The target was the fasciclin domain-containing protein of Oceaniferula marina, or possibly one domain of it.

Target sequence: MNTTVKTACVTLFASSFITTASLAGGCGGSGGETAAHKNSAKQSTVMTASSTSNQQNLVSIAAGNKDFSTLVAAAKAAGLVEALSGDGPFTIFAPTNDAFAKLPEGTVESLLKPENKEKLTKILTYHVVPGKVMAADVKAGEAKTLEGSTLDIGVKEGTVTVDKAKVIKTDIVGSNGVIHVIDQVILP

Starting minibinder sequence: SYYYKNDRIARIIARAFRMIIYEAKKKYGISREDAERMRDEFVLDYPEDLHPLMRKYAKEDIDEVFQ

Structure prediction before any mutation:
Amino acid sequence: MNTTVKTACVTLFASSFITTASLAGGCGGSGGETAAHKNSAKQSTVMTASSTSNQQNLVSIAAGNKDFSTLVAAAKAAGLVEALSGDGPFTIFAPTNDAFAKLPEGTVESLLKPENKEKLTKILTYHVVPGKVMAADVKAGEAKTLEGSTLDIGVKEGTVTVDKAKVIKTDIVGSNGVIHVIDQVILP
Amino acid sequence: SYYYKNDRIARIIARAFRMIIYEAKKKYGISREDAERMRDEFVLDYPEDLHPLMRKYAKEDIDEVFQ
Repeated sequence: MNTTVKTACVTLFASSFITTASLAGGCGGSGGETAAHKNSAKQSTVMTASSTSNQQNLVSIAAGNKDFSTLVAAAKAAGLVEALSGDGPFTIFAPTNDAFAKLPEGTVESLLKPENKEKLTKILTYHVVPGKVMAADVKAGEAKTLEGSTLDIGVKEGTVTVDKAKVIKTDIVGSNGVIHVIDQVILP
Repeated sequence: SYYYKNDRIARIIARAFRMIIYEAKKKYGISREDAERMRDEFVLDYPEDLHPLMRKYAKEDIDEVFQ
């Protein structure tokens, strides 16, 4: 059969996340462009717009936000995209690019060497807690990570911390969990 | 400093790409031409203002992996 099949399979699936737009002409007619002008007959058309409300999974949400470019690249290199696209639920404490910039220069680049893949994986899975923990449900204490060790969650004057990092944005909900944005990379 | 920040981000992303092509070469025996196609798809997942720097560093990565 041929070697082209291996390469084509890898490259062709990159664009398949746009399938949420599907089809069926009746659906498009009511949810589309002109529905905003009429508010009296909103019921008589098909109400399938709610069936197109699929939330993106957490990895897709992170990939669509440029502030997580470093995190997404590291997760791809560690081979974690598929695992974190699973059913979960997961709570991800996502450091921003600025959070990664606080690490000593060369630190992230060193983790991205093939010999350090296991260490990279441990650090990334330390940012993931099994279960869906919304900001309102957060309590001070320890939370077990996918890496196996625990995070130290602090709640002080309305500010949530995980280890030394501050949570700066909360409750970015995806189909398989929730993302909370942190201002530093946390280490096991 | 904006250019410095984008340069650092692009270098990190390119080093992630290097790990990906290194493993693909090891596991599947991909060619340099395969890695160049993978680079072109990989770059599209990131903001356009990073693309020139990502391509610069990805060229270095491909050259390193495929000598």

All structures and binding outcomes described here were predicted by computation rather than measured.

The first mutant combined K5A and R8Q, and was far less likely to bind than the starting design, by the model. Both positions lay in the binder's first helix, where K5 had formed a salt bridge with target D98, and R8 had hydrogen-bonded to the backbone of target A101 and L103. Alanine cannot pair with an acid, and glutamine is shorter than arginine, so either loss may have mattered. No reliable complex was predicted, and the starting design remained the working design.

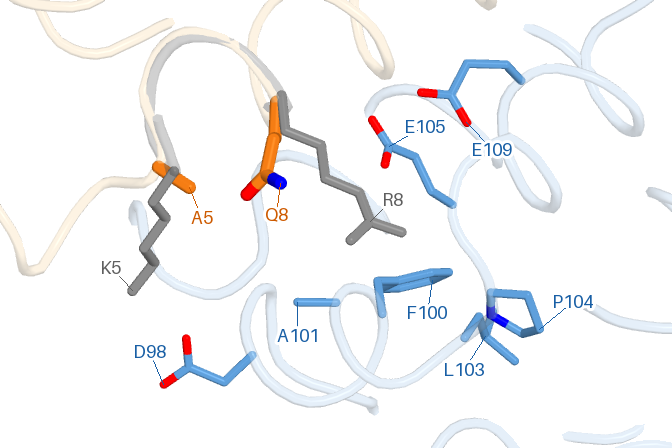
R8Q and K5A overlaid on the earlier pose near target D98, A101 and L103, with old side chains gray, new ones orange and target residues blue. These views use one predicted model apiece and draw its polar contacts as dashes; the text counts only contacts that most of the models share.

Y22V with P47Y was computed to be highly unfavorable. Binder Y22, in the first helix, had rested against target P114, and binder P47, in the loop after the second helix, against target K66. Valine offers no ring to lay against a proline, while removing P47 may have loosened the loop. The mutant could not be placed with confidence and was dropped.

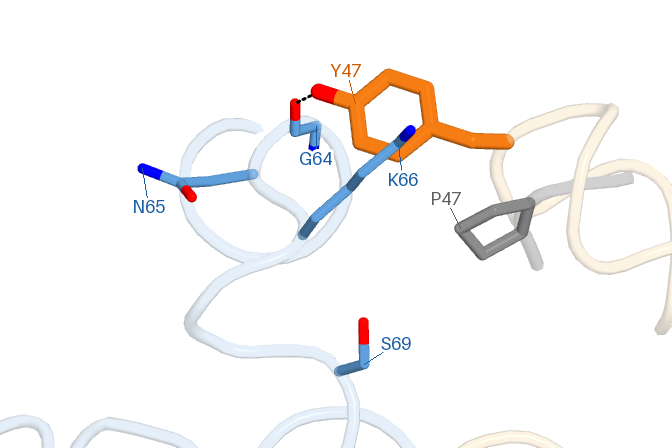
P47Y near target G64, N65, K66 and S69.

A mutant carrying D34H and E41R in the second helix was greatly inferior by the score and had no dependable docking position. Neither original residue had touched the target consistently, so the contacts did not explain the result. Removing both acids made the binder more positive, which might have disturbed its own helices.

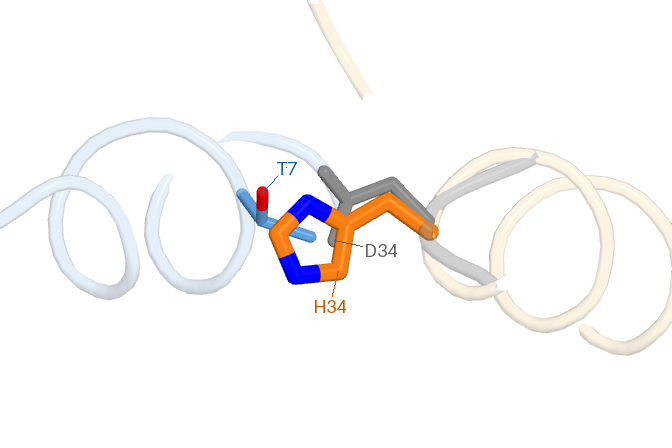
D34H overlaid on the earlier pose, with target T7.

K26E together with Y46F was much more likely to bind, by the model, and became the working design. Position 26, in the first helix, made no lasting target contact with either side chain. In the binder's loop, Y46 had lain against target S69, whereas F46, in a shifted pose, also reached V72, A73 and K76. Binder F42 and D45 gained packing against target K76, although binder R8 lost its hydrogen bond to target L103. Shedding the hydroxyl plausibly let the ring settle onto this largely nonpolar patch, but its contribution was not separated from that of K26E.

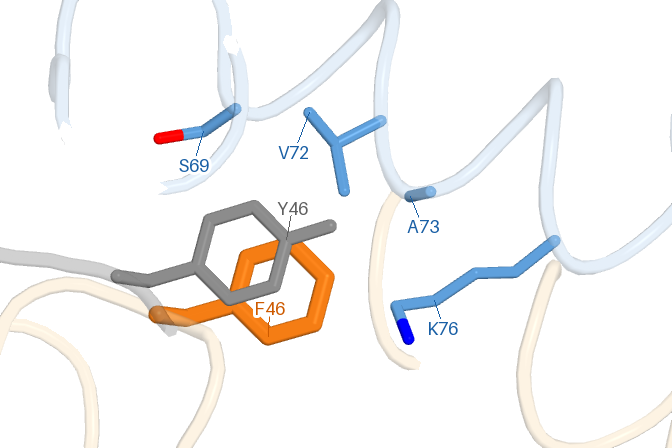
Y46F beside target S69, V72, A73 and K76.

The replacements A16Q and Y28D, both in the first helix, were computed to be strongly unfavorable, leaving no credible pose. Binder A16 had fitted against target A73 and L112, while binder Y28 had no stable contact. A longer, polar glutamine probably crowded that close nonpolar fit, though an effect of Y28D could not be excluded.

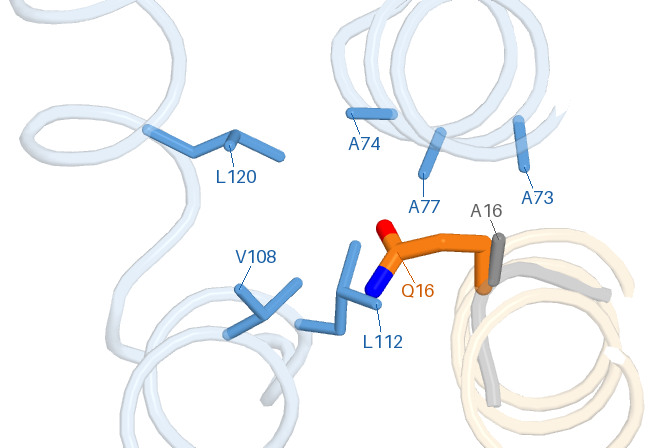
A16Q overlaid on the earlier pose among target A73, A77, L112 and L120.

I12L with P47I was far inferior by the score. In an altered pose, leucine in the first helix kept the contact that I12 had made with target V108 and added target E109, while isoleucine in the loop met target K66 as proline had. The contacts therefore offered little explanation. Proline's restraint on the backbone may have mattered, which would also fit the earlier result with P47Y.

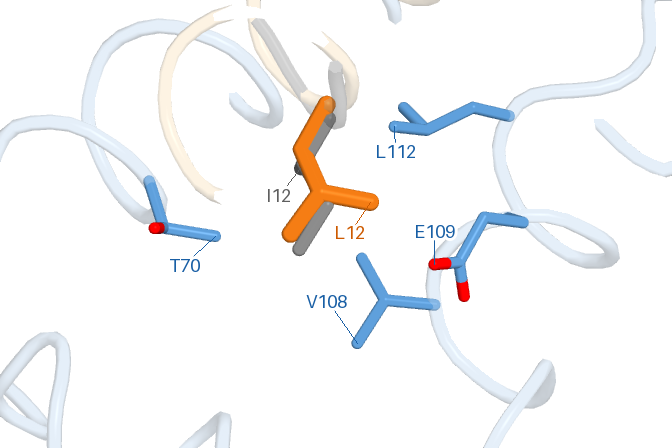
I12L near target T70, V108, E109 and L112.

With R8V and E41K, the binder was less likely to bind, by the model. Binder R8 had by now only grazed target F100 and A101, and valine made no persistent contact, while K41 brushed target F13 from a position that had been free. The pose moved, adding a salt bridge from binder R11 to target E109 and packing from binder I13 and M19 to target S69 and L120, respectively. These gains left the decline unexplained, and the working design was retained.

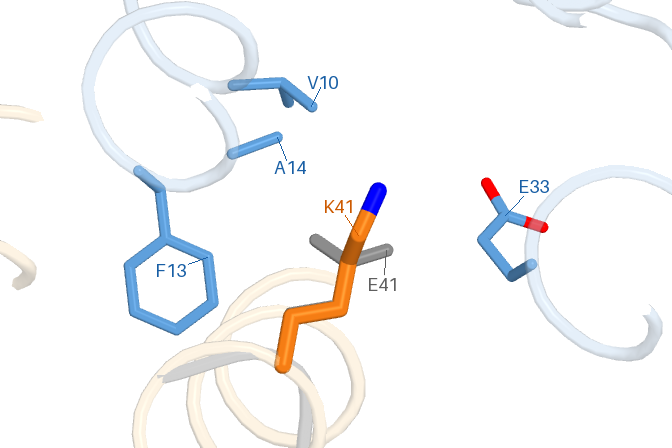
E41K, with the old binder overlaid on the new pose, near target V10, F13 and A14.

E23F and I30M left the design about equivalent by the score. Binder E23, in the first helix, had packed against target K117 and paired with its charge; phenylalanine instead lay against K117 and P114. Loop position 30 stayed clear of the target. As the pose shifted, binder M19 lost target K113, and binder K27 no longer sat near the like charge of K117. Nonpolar packing may thus have compensated for the salt bridge, but the mutant was not adopted.

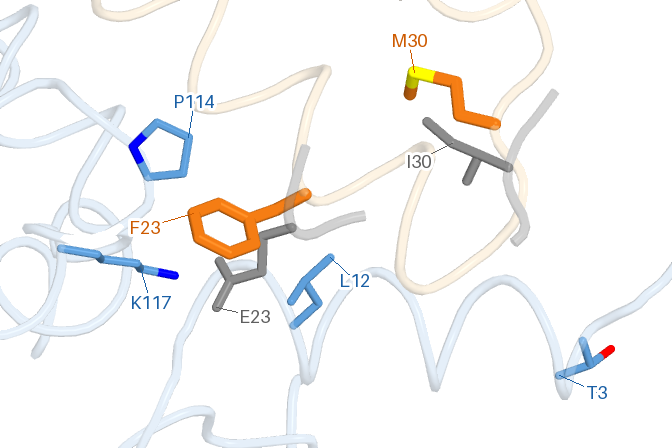
E23F and I30M, with target T3, L12, P114 and K117.

Combining M38S and D45V in the second helix was computed to be very unfavorable. Valine still touched target K76 but could not form the salt bridge that D45 had made, and binder F46 lost K76 in the rearranged complex. New contacts arose near the target's N-terminus, from binder S38 and I20 to target F13 and from binder V45 to target F17. They apparently did not make up for the disruption around K76.

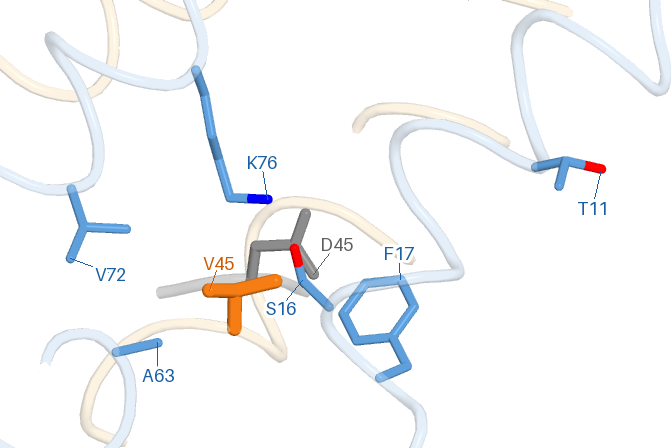
D45V near target F17, A63, V72 and K76.

Y28K with D61S was superior by the score and was carried forward as the working design. Neither position, in the first and third helices respectively, held a steady target contact before or after replacement. The pose nevertheless adjusted, bringing binder R15 against target E109 and binder L50 against target K66. Any benefit was presumably indirect and could not be assigned to either replacement alone.

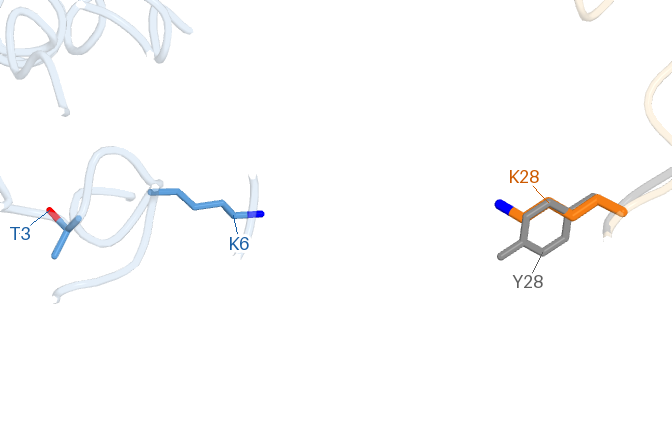
Y28K, with target T3 and K6.

The pair R8H and F42Y was computed to be unfavorable. Binder histidine 8 skimmed target E109 just as arginine had, and tyrosine 42 in the second helix preserved the packing against target K76. Binder R15, however, lost its contact with target E109. That loss may have contributed, but the contacts did not show which replacement caused it.

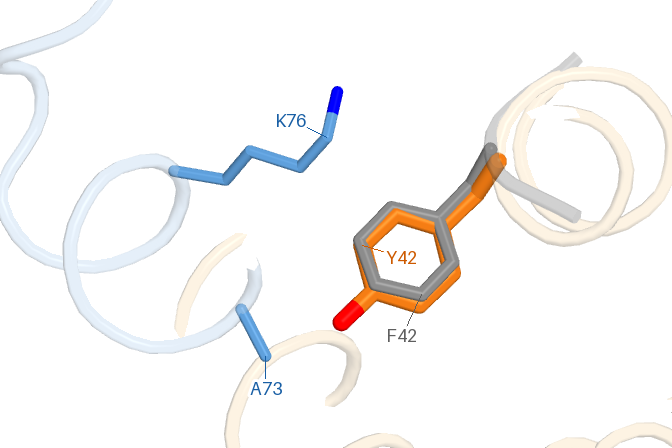
F42Y beside target A73 and K76.

F46W and L50Q made the binder far less likely to bind, by the model, and no trustworthy pose emerged. Binder F46 had covered target S69, V72, A73 and K76, and binder L50, in the third helix, had leaned on target K66. Tryptophan may have been too bulky for the patch, while glutamine would have been a poorer partner for the lysine's hydrocarbon stem.

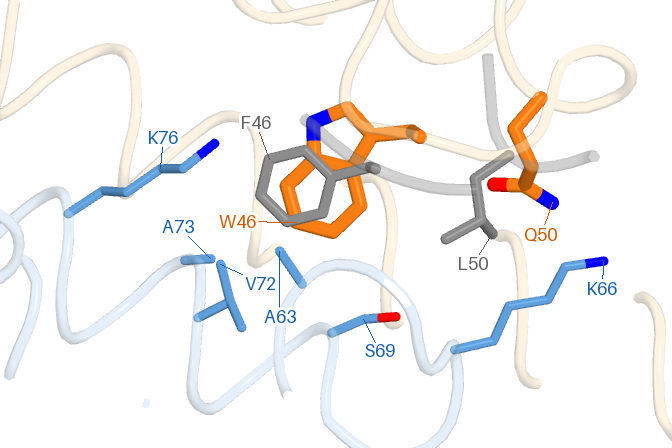
F46W and L50Q near target K66, S69, V72, A73 and K76.

A16K with E23Q proved far inferior by the score, without a convincing docked structure. Lysine put a long, charged chain where binder A16 had nestled against target A73 and L112, and glutamine removed the charge that paired with target K117. Since that salt bridge had been dispensable in the E23F mutant, crowding at position 16 seemed the likelier cause, as with A16Q.

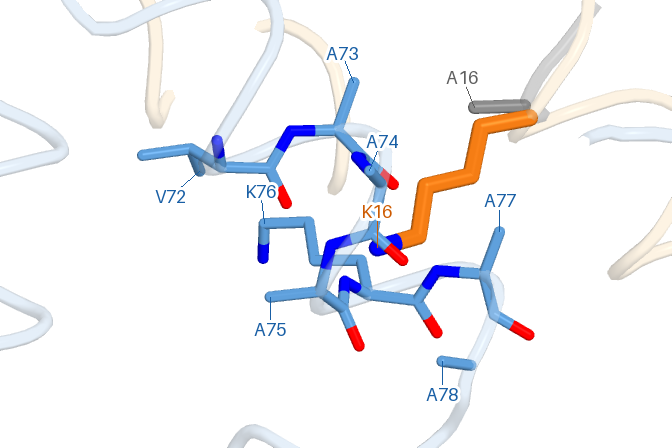
A16K overlaid on the earlier pose near target A73, A74, K76 and A77.

N6E and I9N, early in the first helix, were computed to be favorable, and this mutant became the working design. Binder N6 had lightly touched target K66, whereas E6 made no regular contact. N9 kept the packing of I9 against target N97, and binder I13 and P47 gained contacts with target S69 and G64, respectively. An amide may suit the polar N97 better than a hydrocarbon does, although the two replacements were not tested apart.

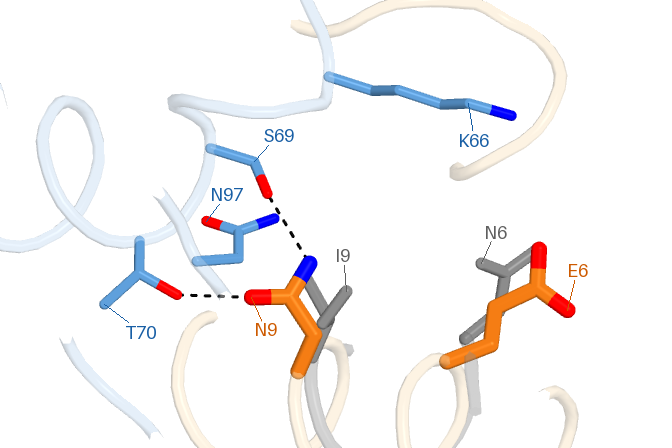
I9N and N6E near target K66, S69, T70 and N97.

By the model, the mutant bearing Y22H and F46Q was much less likely to bind, and its placement was unresolved. Histidine offered target P114 a smaller, more polar ring than binder Y22 had. Glutamine removed the aromatic face that binder F46 had presented to target S69, V72, A73 and K76. Either could have undermined the nonpolar packing.

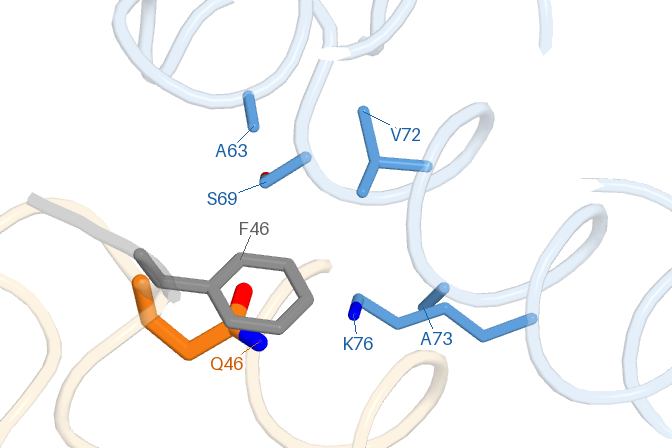
F46Q overlaid on the earlier pose beside target S69, V72, A73 and K76.

D45Y with L50S was markedly inferior by the score. Tyrosine spread over target V59, A63, V72 and K76 but gave up the salt bridge to K76, and binder F46 again lost that lysine. Serine scarcely reached target K66, against which L50 had packed, although binder E6 gained a salt bridge to it. As with D45V, the result suggested that extra packing was no substitute for an acid at position 45.

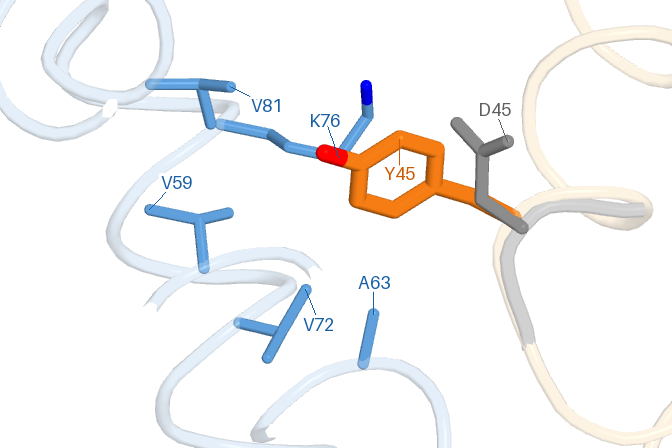
D45Y among target V59, A63, V72 and K76.

Introducing M19Q and F46M was computed to be severely unfavorable, and the model found no secure pose. From the first helix, binder M19 had reached target A77, L112, K113, P114 and K117. Glutamine is similar in length but polar, and probably suited this site poorly. Methionine at position 46 stayed nonpolar but lacked the flat, rigid ring that had lain across target V72 and A73.

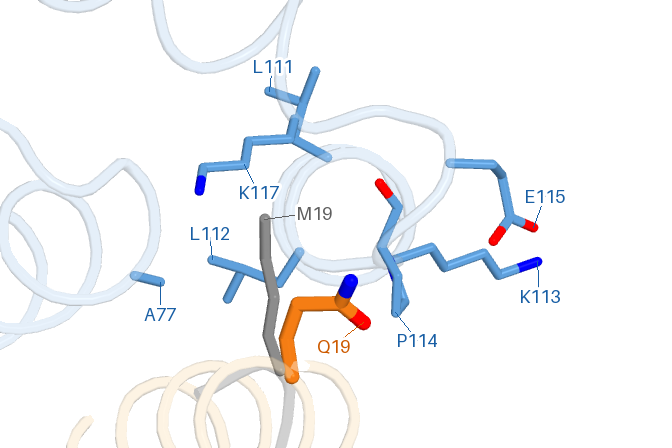
M19Q overlaid on the earlier pose near target A77, L112, K113, P114 and K117.

N9T with E23D was less likely to bind, by the model, and was not kept. Threonine made only glancing contact with target S69, T70 and N97, where asparagine had packed against N97. Aspartate retained the charge of binder E23 but seemed too short to hold the salt bridge with target K117. Binder P47 also lost target G64, while binder E6 gained a salt bridge with target K66.

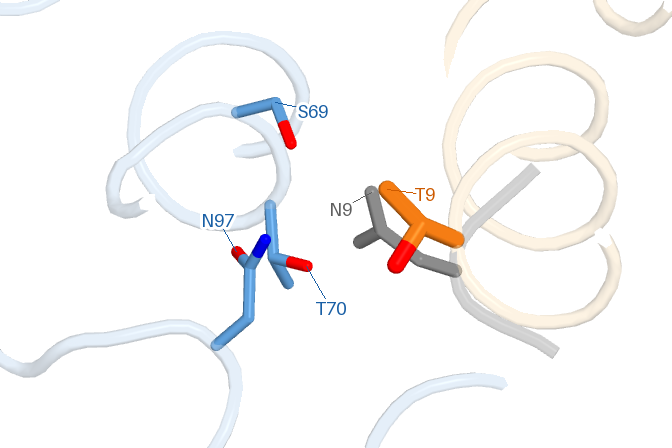
N9T near target S69, T70 and N97.

The best design overall carried N6E, I9N, K26E, Y28K, Y46F and D61S. It was far superior to the start by the score, and its interface was predicted with confidence.

Final sequence: SYYYKEDRNARIIARAFRMIIYEAKEKKGISREDAERMRDEFVLDFPEDLHPLMRKYAKESIDEVFQ

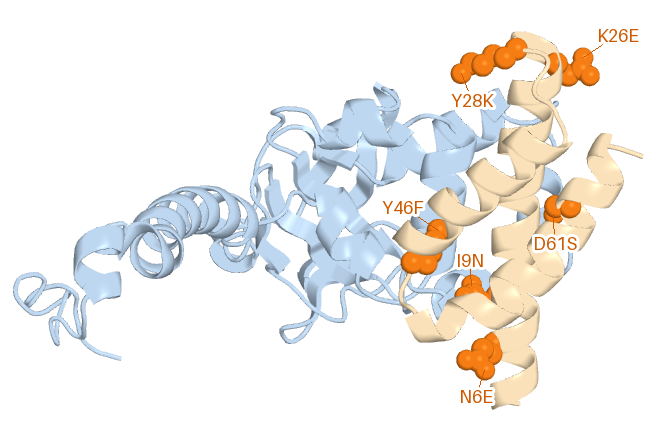
The whole final complex, with the target pale blue, the binder pale orange and side chains that differ from the start as orange spheres.

Because replacements came in pairs, the preferences at single positions remained inferences. The predictions favored a nonpolar face on the binder's first helix: I13 against target S69 and A73, a small A16 against A73 and L112, M19 and I20 around A77, and Y22 against P114. In the following loop region, they favored phenylalanine at binder position 46 across target S69, V72, A73 and K76, with binder P47 and L50 against target K66. Around this packing, the binder's D45, D49 and K5 paired with target K76, K66 and D98, respectively, and binder N9 met target N97. Binder position 23 appeared to need enough reach to engage target K117, as either glutamate or phenylalanine.

The predictions argued against enlarging binder position 16, making positions 19 or 50 polar, removing the acid at 45, or replacing R8, Y22, F46 or P47. Mutants with a basic residue at binder position 41 also fared worse, so even positions without steady target contact could not be assumed free to change.